Researcher: The target is a DUF2624 family protein from Amphibacillus: MNPIFKKVVRKKLTEVSPSELIIQAQDYQVELTQNQATQIVNMLKQKKLDPFKKTDLVKMLTFLEQITDQATVKKAKIILNQFIKQYDIAEWFY

The starting design is an antibody Fv: VH: EVQLVESGGGLIQPGGSLRLSCSASEFTISDSWMTWVRQAPGKGLEWVSIISRSGRIDYADSVKGRFSISRDDSRNTLYLQMNSLRAEDTAVYYCAREYFYLGEKFFAIPIDIWGQGTMVTVSS VL: QSALTQPPSASGSPGQSVTISCTGTRSDVGSLDSVSWYQQHPGKAPKLIISEVSKRPSGVPARFSGSKSGNRASLTVSGLQTEDEADYYCSSDKGPRPYLVFGTGTKVTVL

Predicted complex (target, then binder):
């Protein structure tokens, strides 16, 4: 698996702005408030969690639920499973 | 029907080599995680080896350096090359399909398709 | 050693319920939130009957149910029938990938 793509994804997660996150979430029919998006971005910058580490991803989803709600997390999981299948990235998770 | 059929088992002396084959029908093995699981007579299930969709490979510690998993995409066939066989390798060997996904609370890796198995006996 | 321990046997009469435990014995065998259960009749390949602790694949009878509490998962077979006599195995994701670990197995006898 190409480690450069993993680094790009990790970098993009830490560099996203609240406004960008709101726009990108809308593309997947997820509505975020400015306050929610700001809290998500701050969590991403502060916690230094690796989205490809299985336990860290679960922590990130737990924080997402705390900031938003169960329905938003359910949508996020569906989207993630679609990406795992579509882009063949199951092997990225450790 | 989606099926996995193993072949190539038999009786072999310790130190010998054997190659198992697993033919898949009605699905493409390169689209799935494929695994070998073995079961010694009267014993439990033991995970042996895996090959991912992209060709990444791993082994149980008990077989590292002696066993080699591979696949031939043109023949839709999975292989297990077993070298330096020992008596403790005596088992039924199952070919299987794993499915990896993020579930409600954690990741899940169920084995949803099993072959019927092929018997390997390592005996002096 | 296997990181998942099961009782070697369990038994019940037709119509009764039997519960099989699957206990993590090592700290790196997560929360068992991903546990699967397999049924194996003599001379046959294993069959998936439960995934994600409690989810039944299509075609698996509702009398099979799963649960967990802490580091212990359970499979319950209610309304026990003679065809339920089999060996049962749990399994869990033992990160890092791609390691699966199986439980030690439980032989269920229908009396």
């Amino acid at each position: 698996m190409n480690p450069i793509f993993k680094k790009v994804v990790r970098k993009k997660l830490t560099e996203v702005s609240p406004s960008e996150l709101i726009i990108q979430a809308q593309d997947y029919q997820v509505e975020l408030t400015q306050n929610q998006a700001t809290q998500i971005v701050n969590m991403l910058k502060q916690k230094k969690l690796d989205p490809f580490k299985k336990t860290d991803l679960v922590k990130m989803l737990t924080f997402l639920e705390q900031i938003t709600d169960q329905a938003t997390v359910k949508k996020a999981k569906i989207i993630l499973n679609q990406f795992i299948k579509q882009y063949d990235i199951a092997e990225w998770f450790y | 029907e989606v099926q996995l059929v193993e072949s190539g088992g038999g009786l072999i002396q310790p130190g010998g080599s054997l190659r198992l084959s697993c033919s898949a029908s009605e699905f493409t093995i390169s689209d799935s995680w494929m695994t070998w699981v073995r079961q010694a007579p009267g014993k439990g299930l033991e995970w042996v080896s895996i090959i991912s969709r992209s060709g990444r490979i791993d082994y149980a510690d008990s077989v590292k350096g002696r066993f080699s998993i591979s696949r031939d995409d043109s023949r839709n066939t999975l292989y297990l090359q077993m070298n330096s066989l020992r008596a403790e390798d005596t088992a039924v060997y199952y070919c299987a399909r794993e499915y990896f996904y993020l579930g409600e609370k954690f990741f899940a890796i169920p084995i949803d398709i099993w072959g019927q198995g092929t018997m390997v006996t390592v005996s002096s | 050693q296997s990181a998942l321990t099961q009782p070697p046997s369990a038994s019940g009469s037709p119509g009764q319920s039997v519960t099989i435990s699957c206990t993590g014995t090592r700290s790196d065998v997560g929360s068992l939130d991903s546990v699967s259960w397999y049924q194996q009749h003599p001379g046959k390949a294993p069959k998936l009957i439960i995934s994600e602790v409690s989810k039944r694949p299509s075609g698996v009878p509702a009398r099979f149910s799963g649960s967990k509490s802490g580091n212990r998962a359970s499979l319950t077979v209610s309304g026990l029938q003679t065809e339920d006599e089999a060996d049962y195995y749990c399994s869990s994701d033992k990160g890092p990938r791609p390691y699966l670990v199986f439980g030690t197995g439980t032989k269920v006898t229908v009396l």

How does it sit?

Modeller: All structures and binding effects here are computed predictions, not measurements. Binder residues carry H: or L: for heavy or light chain, target residues have no prefix, and numbering is sequential along each chain.

CDR-H3 lays H:F100, H:L102, H:F106 and H:F107 across target helices, against hydrophobic residues including L57, V58, L61, I84 and F93. In CDR-H2, H:R53 meets D88 and H:R56 meets E91, while L:D93 in CDR-L3 forms a salt bridge with K54.

Researcher: Does H:R53P+H:F100M+H:L102I hold the target more tightly?

Modeller: Seemingly not; its predicted grip loosens greatly. It replaces the arginine beside D88, the ring against I84 and F93, and the leucine against L61. The mutant cannot be placed reliably, and no single mutation can be blamed.

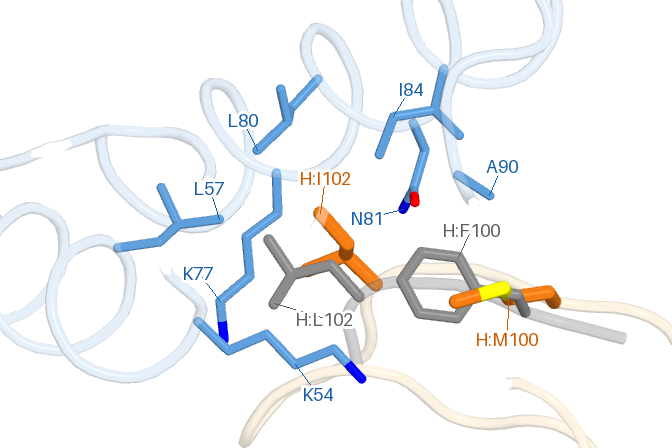
H:L102I and H:F100M, old side chains gray and new ones orange, with target residues including K77, I84 and A90 in blue. Each close-up shows one of several predicted models, with close polar atoms joined by dashes; the text goes by what most predictions agree on, which may be fewer bonds.

Researcher: How does H:R53E+H:R56K+H:F106W compare with the working design?

Modeller: It probably underperforms by far, with no dependable pose. Glutamate may repel D88, lysine changes the group meeting E91, and tryptophan may crowd K54, T55 and V58, but these effects are not separated.

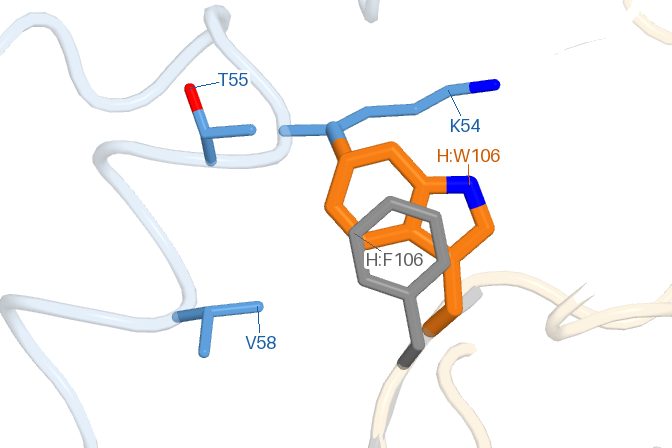
H:F106W with target K54, T55 and V58.

Researcher: Does L:G30A weaken or strengthen the association?

Modeller: It is predicted to strengthen it, and becomes the working design. This CDR-L1 glycine has no stable contact, whereas alanine grazes T55, and L:P98 gains contact with A90. The added methyl may steady the loop.

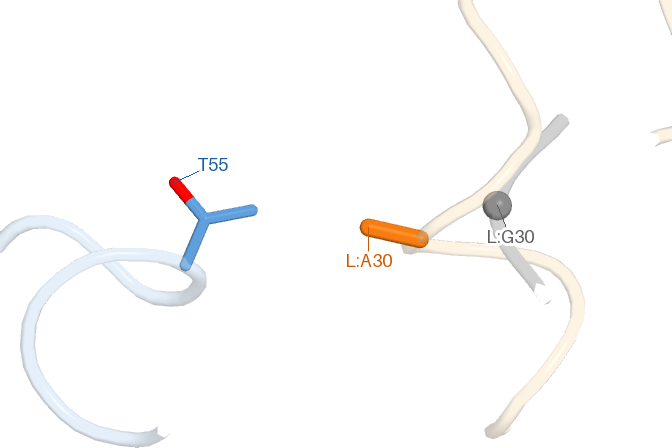
L:G30A with target T55.

Researcher: Is H:S54V+H:K105Y+H:F107L expected to increase affinity?

Modeller: No; a large decrease is expected. Valine lacks the hydroxyl that hydrogen-bonds to D88, tyrosine adds bulk near V58, and leucine removes the ring against K54, L57 and F93. Any could matter, and the new arrangement is uncertain.

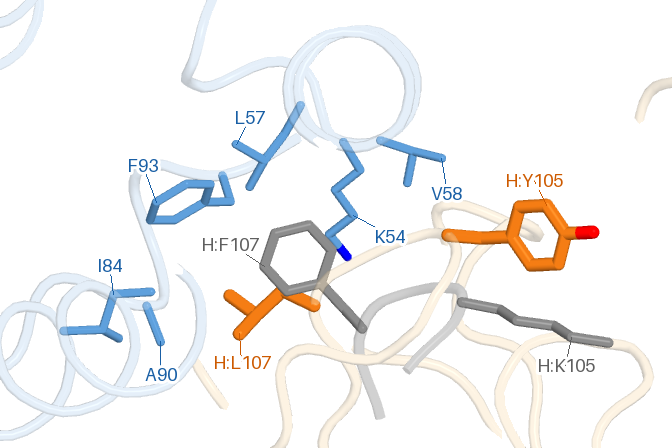
H:F107L and H:K105Y with target K54, L57, V58 and F93.

Researcher: I'm worried H:S52N+H:F106I+L:P96R might wreck binding. Should I be?

Modeller: Yes, binding is predicted to worsen sharply. In the working design, H:S52 hydrogen-bonds to D88, H:F106 covers T55 and V58, and L:P96 skims E91, F93 and Y94. Losing the ring may cost contact area, though no trustworthy pose confirms that.

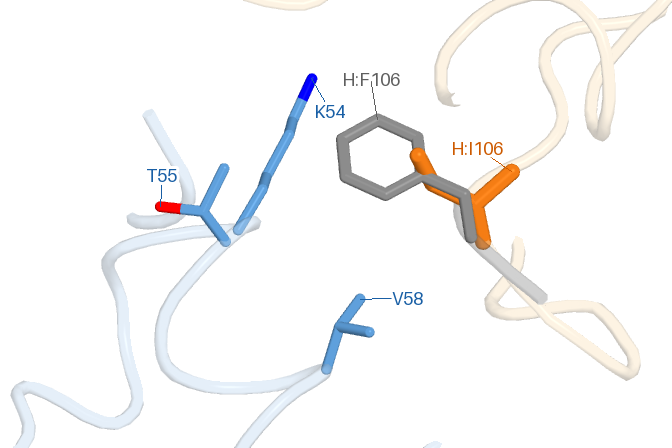
H:F106I with target K54, T55 and V58.

Researcher: Does L:Y99R hold on more tightly?

Modeller: Seemingly not; its modelled grip stays similar, so it is not kept. Neither side chain at this CDR-L3 position consistently reaches the target. The H:R56 hydrogen bond to the D88 backbone and the L:P98 contact with A90 disappear without evident cost.

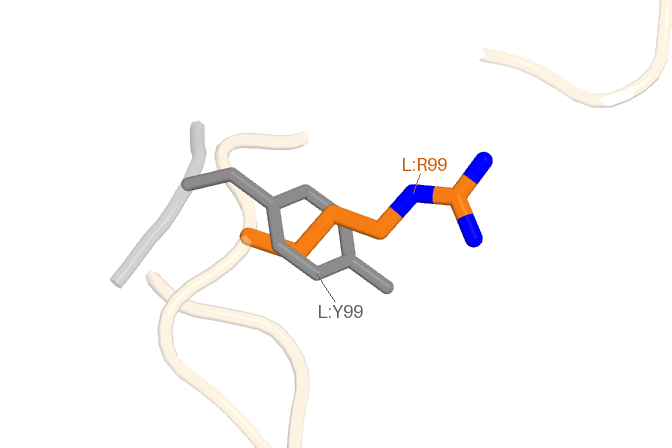
L:Y99R, with no target residue close enough to draw.

Researcher: Evaluate H:S54K+H:K105S+L:R97L against the working design.

Modeller: It probably falls far short. It replaces the serine bonded to D88, the lysine near V58 and the arginine against E91. Lysine might seem suited to acidic D88, but may be too long here. Without a reliable pose, the cause stays open.

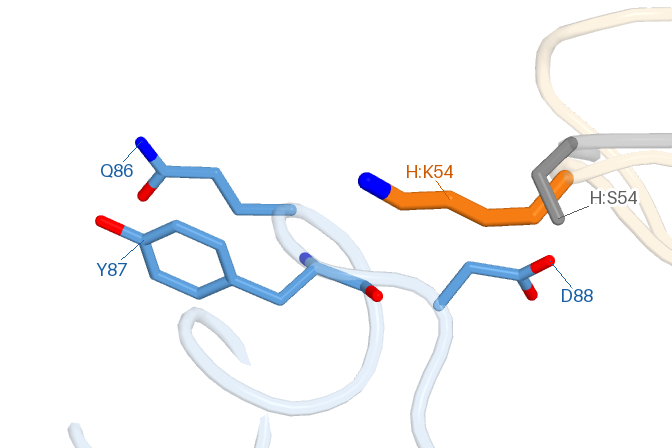
H:S54K laid onto the earlier design's pose, with target Q86, Y87 and D88.

Researcher: Does L:D93F weaken or strengthen the association?

Modeller: It weakens it greatly in the prediction. Phenylalanine still lies against K54 but cannot form the salt bridge, suggesting that charge pairing matters here. The H:R56 bond to D88 and the L:P98 contact with A90 also go.

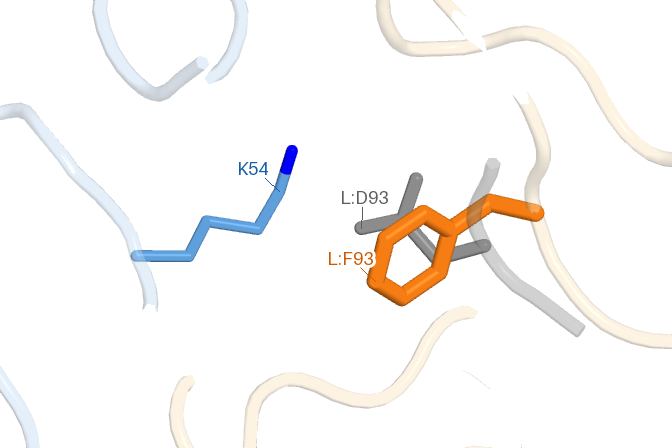
L:D93F with target K54.

Researcher: Is H:S52L+H:Y99L+L:D93E expected to increase affinity?

Modeller: Yes, an increase is expected, and all three join the working design. Glutamate preserves the K54 salt bridge. H:L52 trades serine's D88 hydrogen bond for contact with E91, H:S54 switches its hydrogen bond from D88 to E91, and H:R53 gains a salt bridge with D88. Neither H:Y99 nor H:L99 makes lasting contact. The rearranged CDR-H2 contacts may explain the gain, but no mutation is isolated.

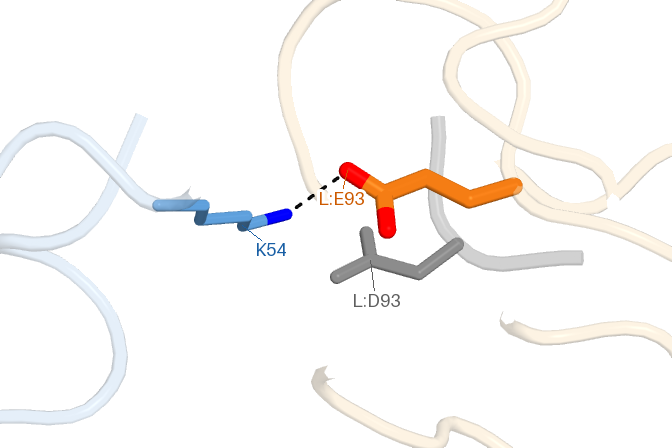
L:D93E with target K54.

Researcher: Should I worry that H:L52I+H:G103P+H:F107W might wreck binding?

Modeller: Yes, predicted binding is far worse, and the pose is unresolved. Isoleucine reshapes the side chain at E91, proline restricts the backbone near K77, and tryptophan may overfill the space by L57 and F93.

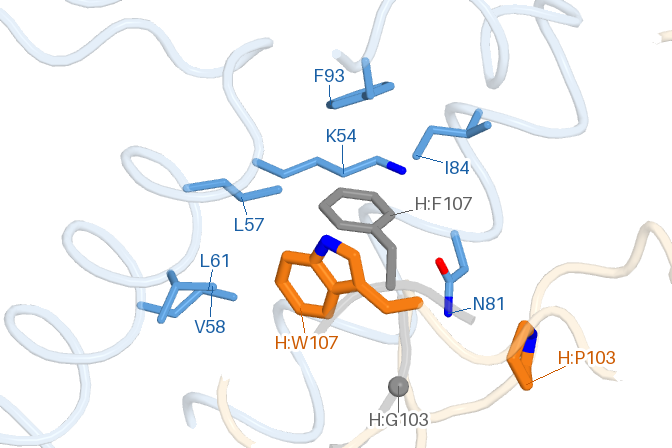
H:F107W and H:G103P with target K54, L57, N81 and F93.

Researcher: Does H:R53Y grip more tightly?

Modeller: Seemingly not; the computed grip loosens. Arginine pairs with D88 and hydrogen-bonds to the K85 backbone. Tyrosine touches both and bonds to the I84 backbone, which apparently cannot replace the salt bridge. H:L102 also loses contact with L80.

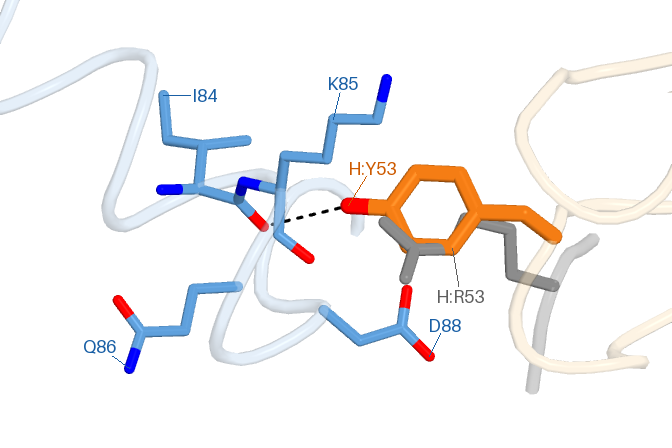
H:R53Y with target I84, K85, Q86 and D88.

Researcher: How does H:L52I alone compare with the working design?

Modeller: It probably underperforms. Both isomers rest against E91, so the contacts do not explain it. Branching nearer the backbone may suit this position less well.

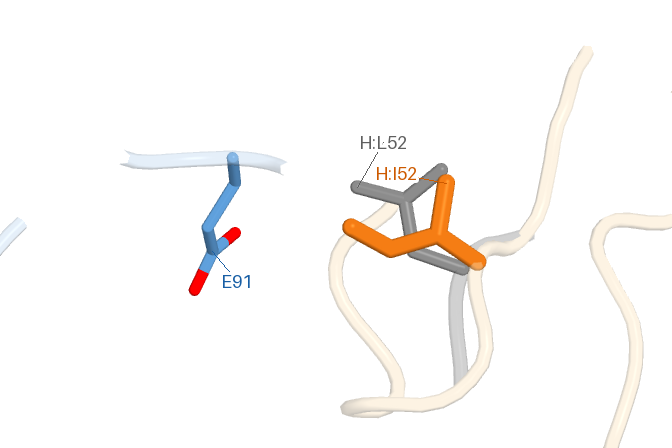
H:L52I with target E91.

Researcher: Does H:Y101D+H:L102S+H:F106W weaken or strengthen the association?

Modeller: It is predicted to weaken it greatly. Aspartate puts charge near N81, serine removes the hydrophobic bulk against K77 and L80, and tryptophan enlarges the ring by V58. Poorer CDR-H3 packing is plausible, but the mutant's placement is uncertain.

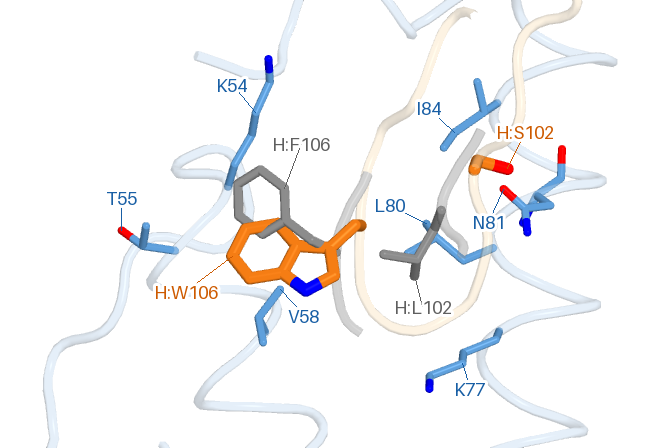
H:F106W and H:L102S laid onto the earlier design's pose, with target T55, V58, K77 and L80.

Researcher: Is L:P96D expected to increase affinity?

Modeller: Yes, an increase is expected, and it is carried forward. The CDR-L3 proline has no persistent contact in the working design. Aspartate only brushes Y94, but H:W33 and H:F100 now meet that tyrosine and L:E93 hydrogen-bonds to it. The benefit seems indirect, perhaps letting the target's terminal residue settle between the chains.

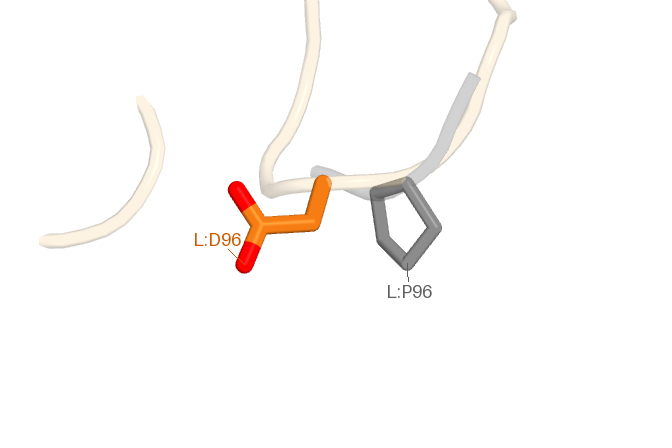
L:P96D, with no target residue close enough to draw.

Researcher: I'm worried about H:R56K. Should I be?

Modeller: Yes, binding is predicted to worsen. Arginine lightly contacts E91 and Y94, while lysine reaches only E91. Since the charge is unchanged, arginine's reach and broad guanidinium group may matter.

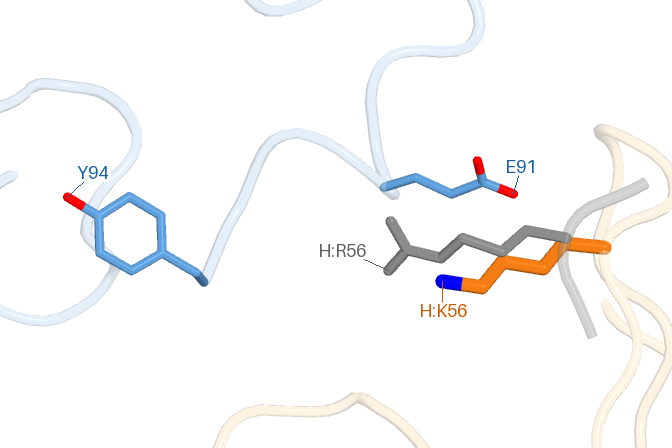
H:R56K with target E91 and Y94.

Researcher: Does H:K105D hold the target more tightly?

Modeller: Seemingly not; its predicted grip is far looser. This CDR-H3 lysine just grazes V58, whereas aspartate gains a backbone hydrogen bond to K77, and H:R56 settles against Y94. Those gains do not explain the drop. Reversing the charge beside H:E104 might disturb the loop.

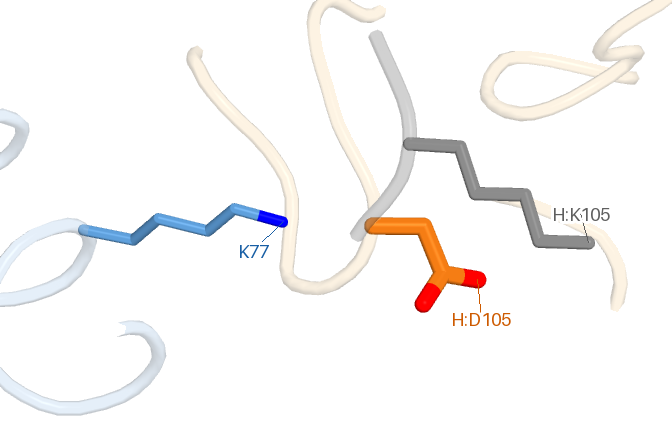
H:K105D with target K77.

Researcher: Evaluate H:A108V against the working design.

Modeller: It probably underperforms by a wide margin. Neither residue steadily engages the target, so contacts offer no explanation. Valine's branched bulk might distort CDR-H3 next to H:F107.

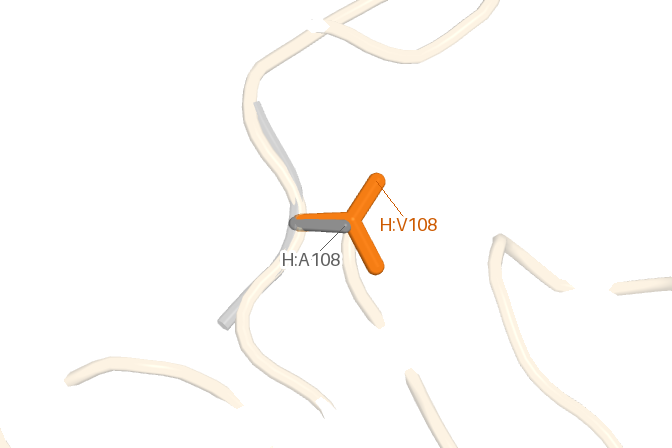
H:A108V, with no target residue close enough to draw.

Researcher: Which design comes out best?

Modeller: The one carrying H:S52L+H:Y99L+L:G30A+L:D93E+L:P96D, predicted to bind far better than the start, with a confidently modelled interface: VH: EVQLVESGGGLIQPGGSLRLSCSASEFTISDSWMTWVRQAPGKGLEWVSIILRSGRIDYADSVKGRFSISRDDSRNTLYLQMNSLRAEDTAVYYCARELFYLGEKFFAIPIDIWGQGTMVTVSS VL: QSALTQPPSASGSPGQSVTISCTGTRSDVASLDSVSWYQQHPGKAPKLIISEVSKRPSGVPARFSGSKSGNRASLTVSGLQTEDEADYYCSSEKGDRPYLVFGTGTKVTVL

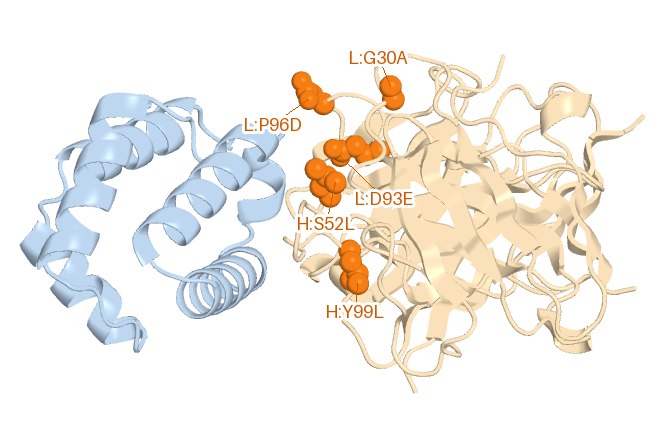
The whole final complex, target pale blue and binder pale orange, with side chains that differ from the start as orange spheres.

Researcher: What does this target want from a binder?

Modeller: The predictions favor a hydrophobic CDR-H3 face: H:F100 against I84, A90 and F93, H:L102 against L61 and L80, H:F106 against T55 and V58, and H:F107 against L57 and F93. Mutants altering these fare far worse, though always with several mutations together, so individual requirements are unproven.

Around that face, they favor complementary charges, with an acid at L:E93 for K54 and arginine at H:R53 for D88. E91 is met by leucine at H:L52, a hydroxyl at H:S54 and arginine at H:R56. Small L:A30 helps, as does L:D96, apparently by bringing Y94 against H:W33, H:F100 and L:E93.

They disfavor trading either salt bridge for an aromatic ring, making H:K105 acidic, and putting beta-branched residues at H:L52 or H:A108. Even conservative swaps with little or no target contact can cost predicted affinity.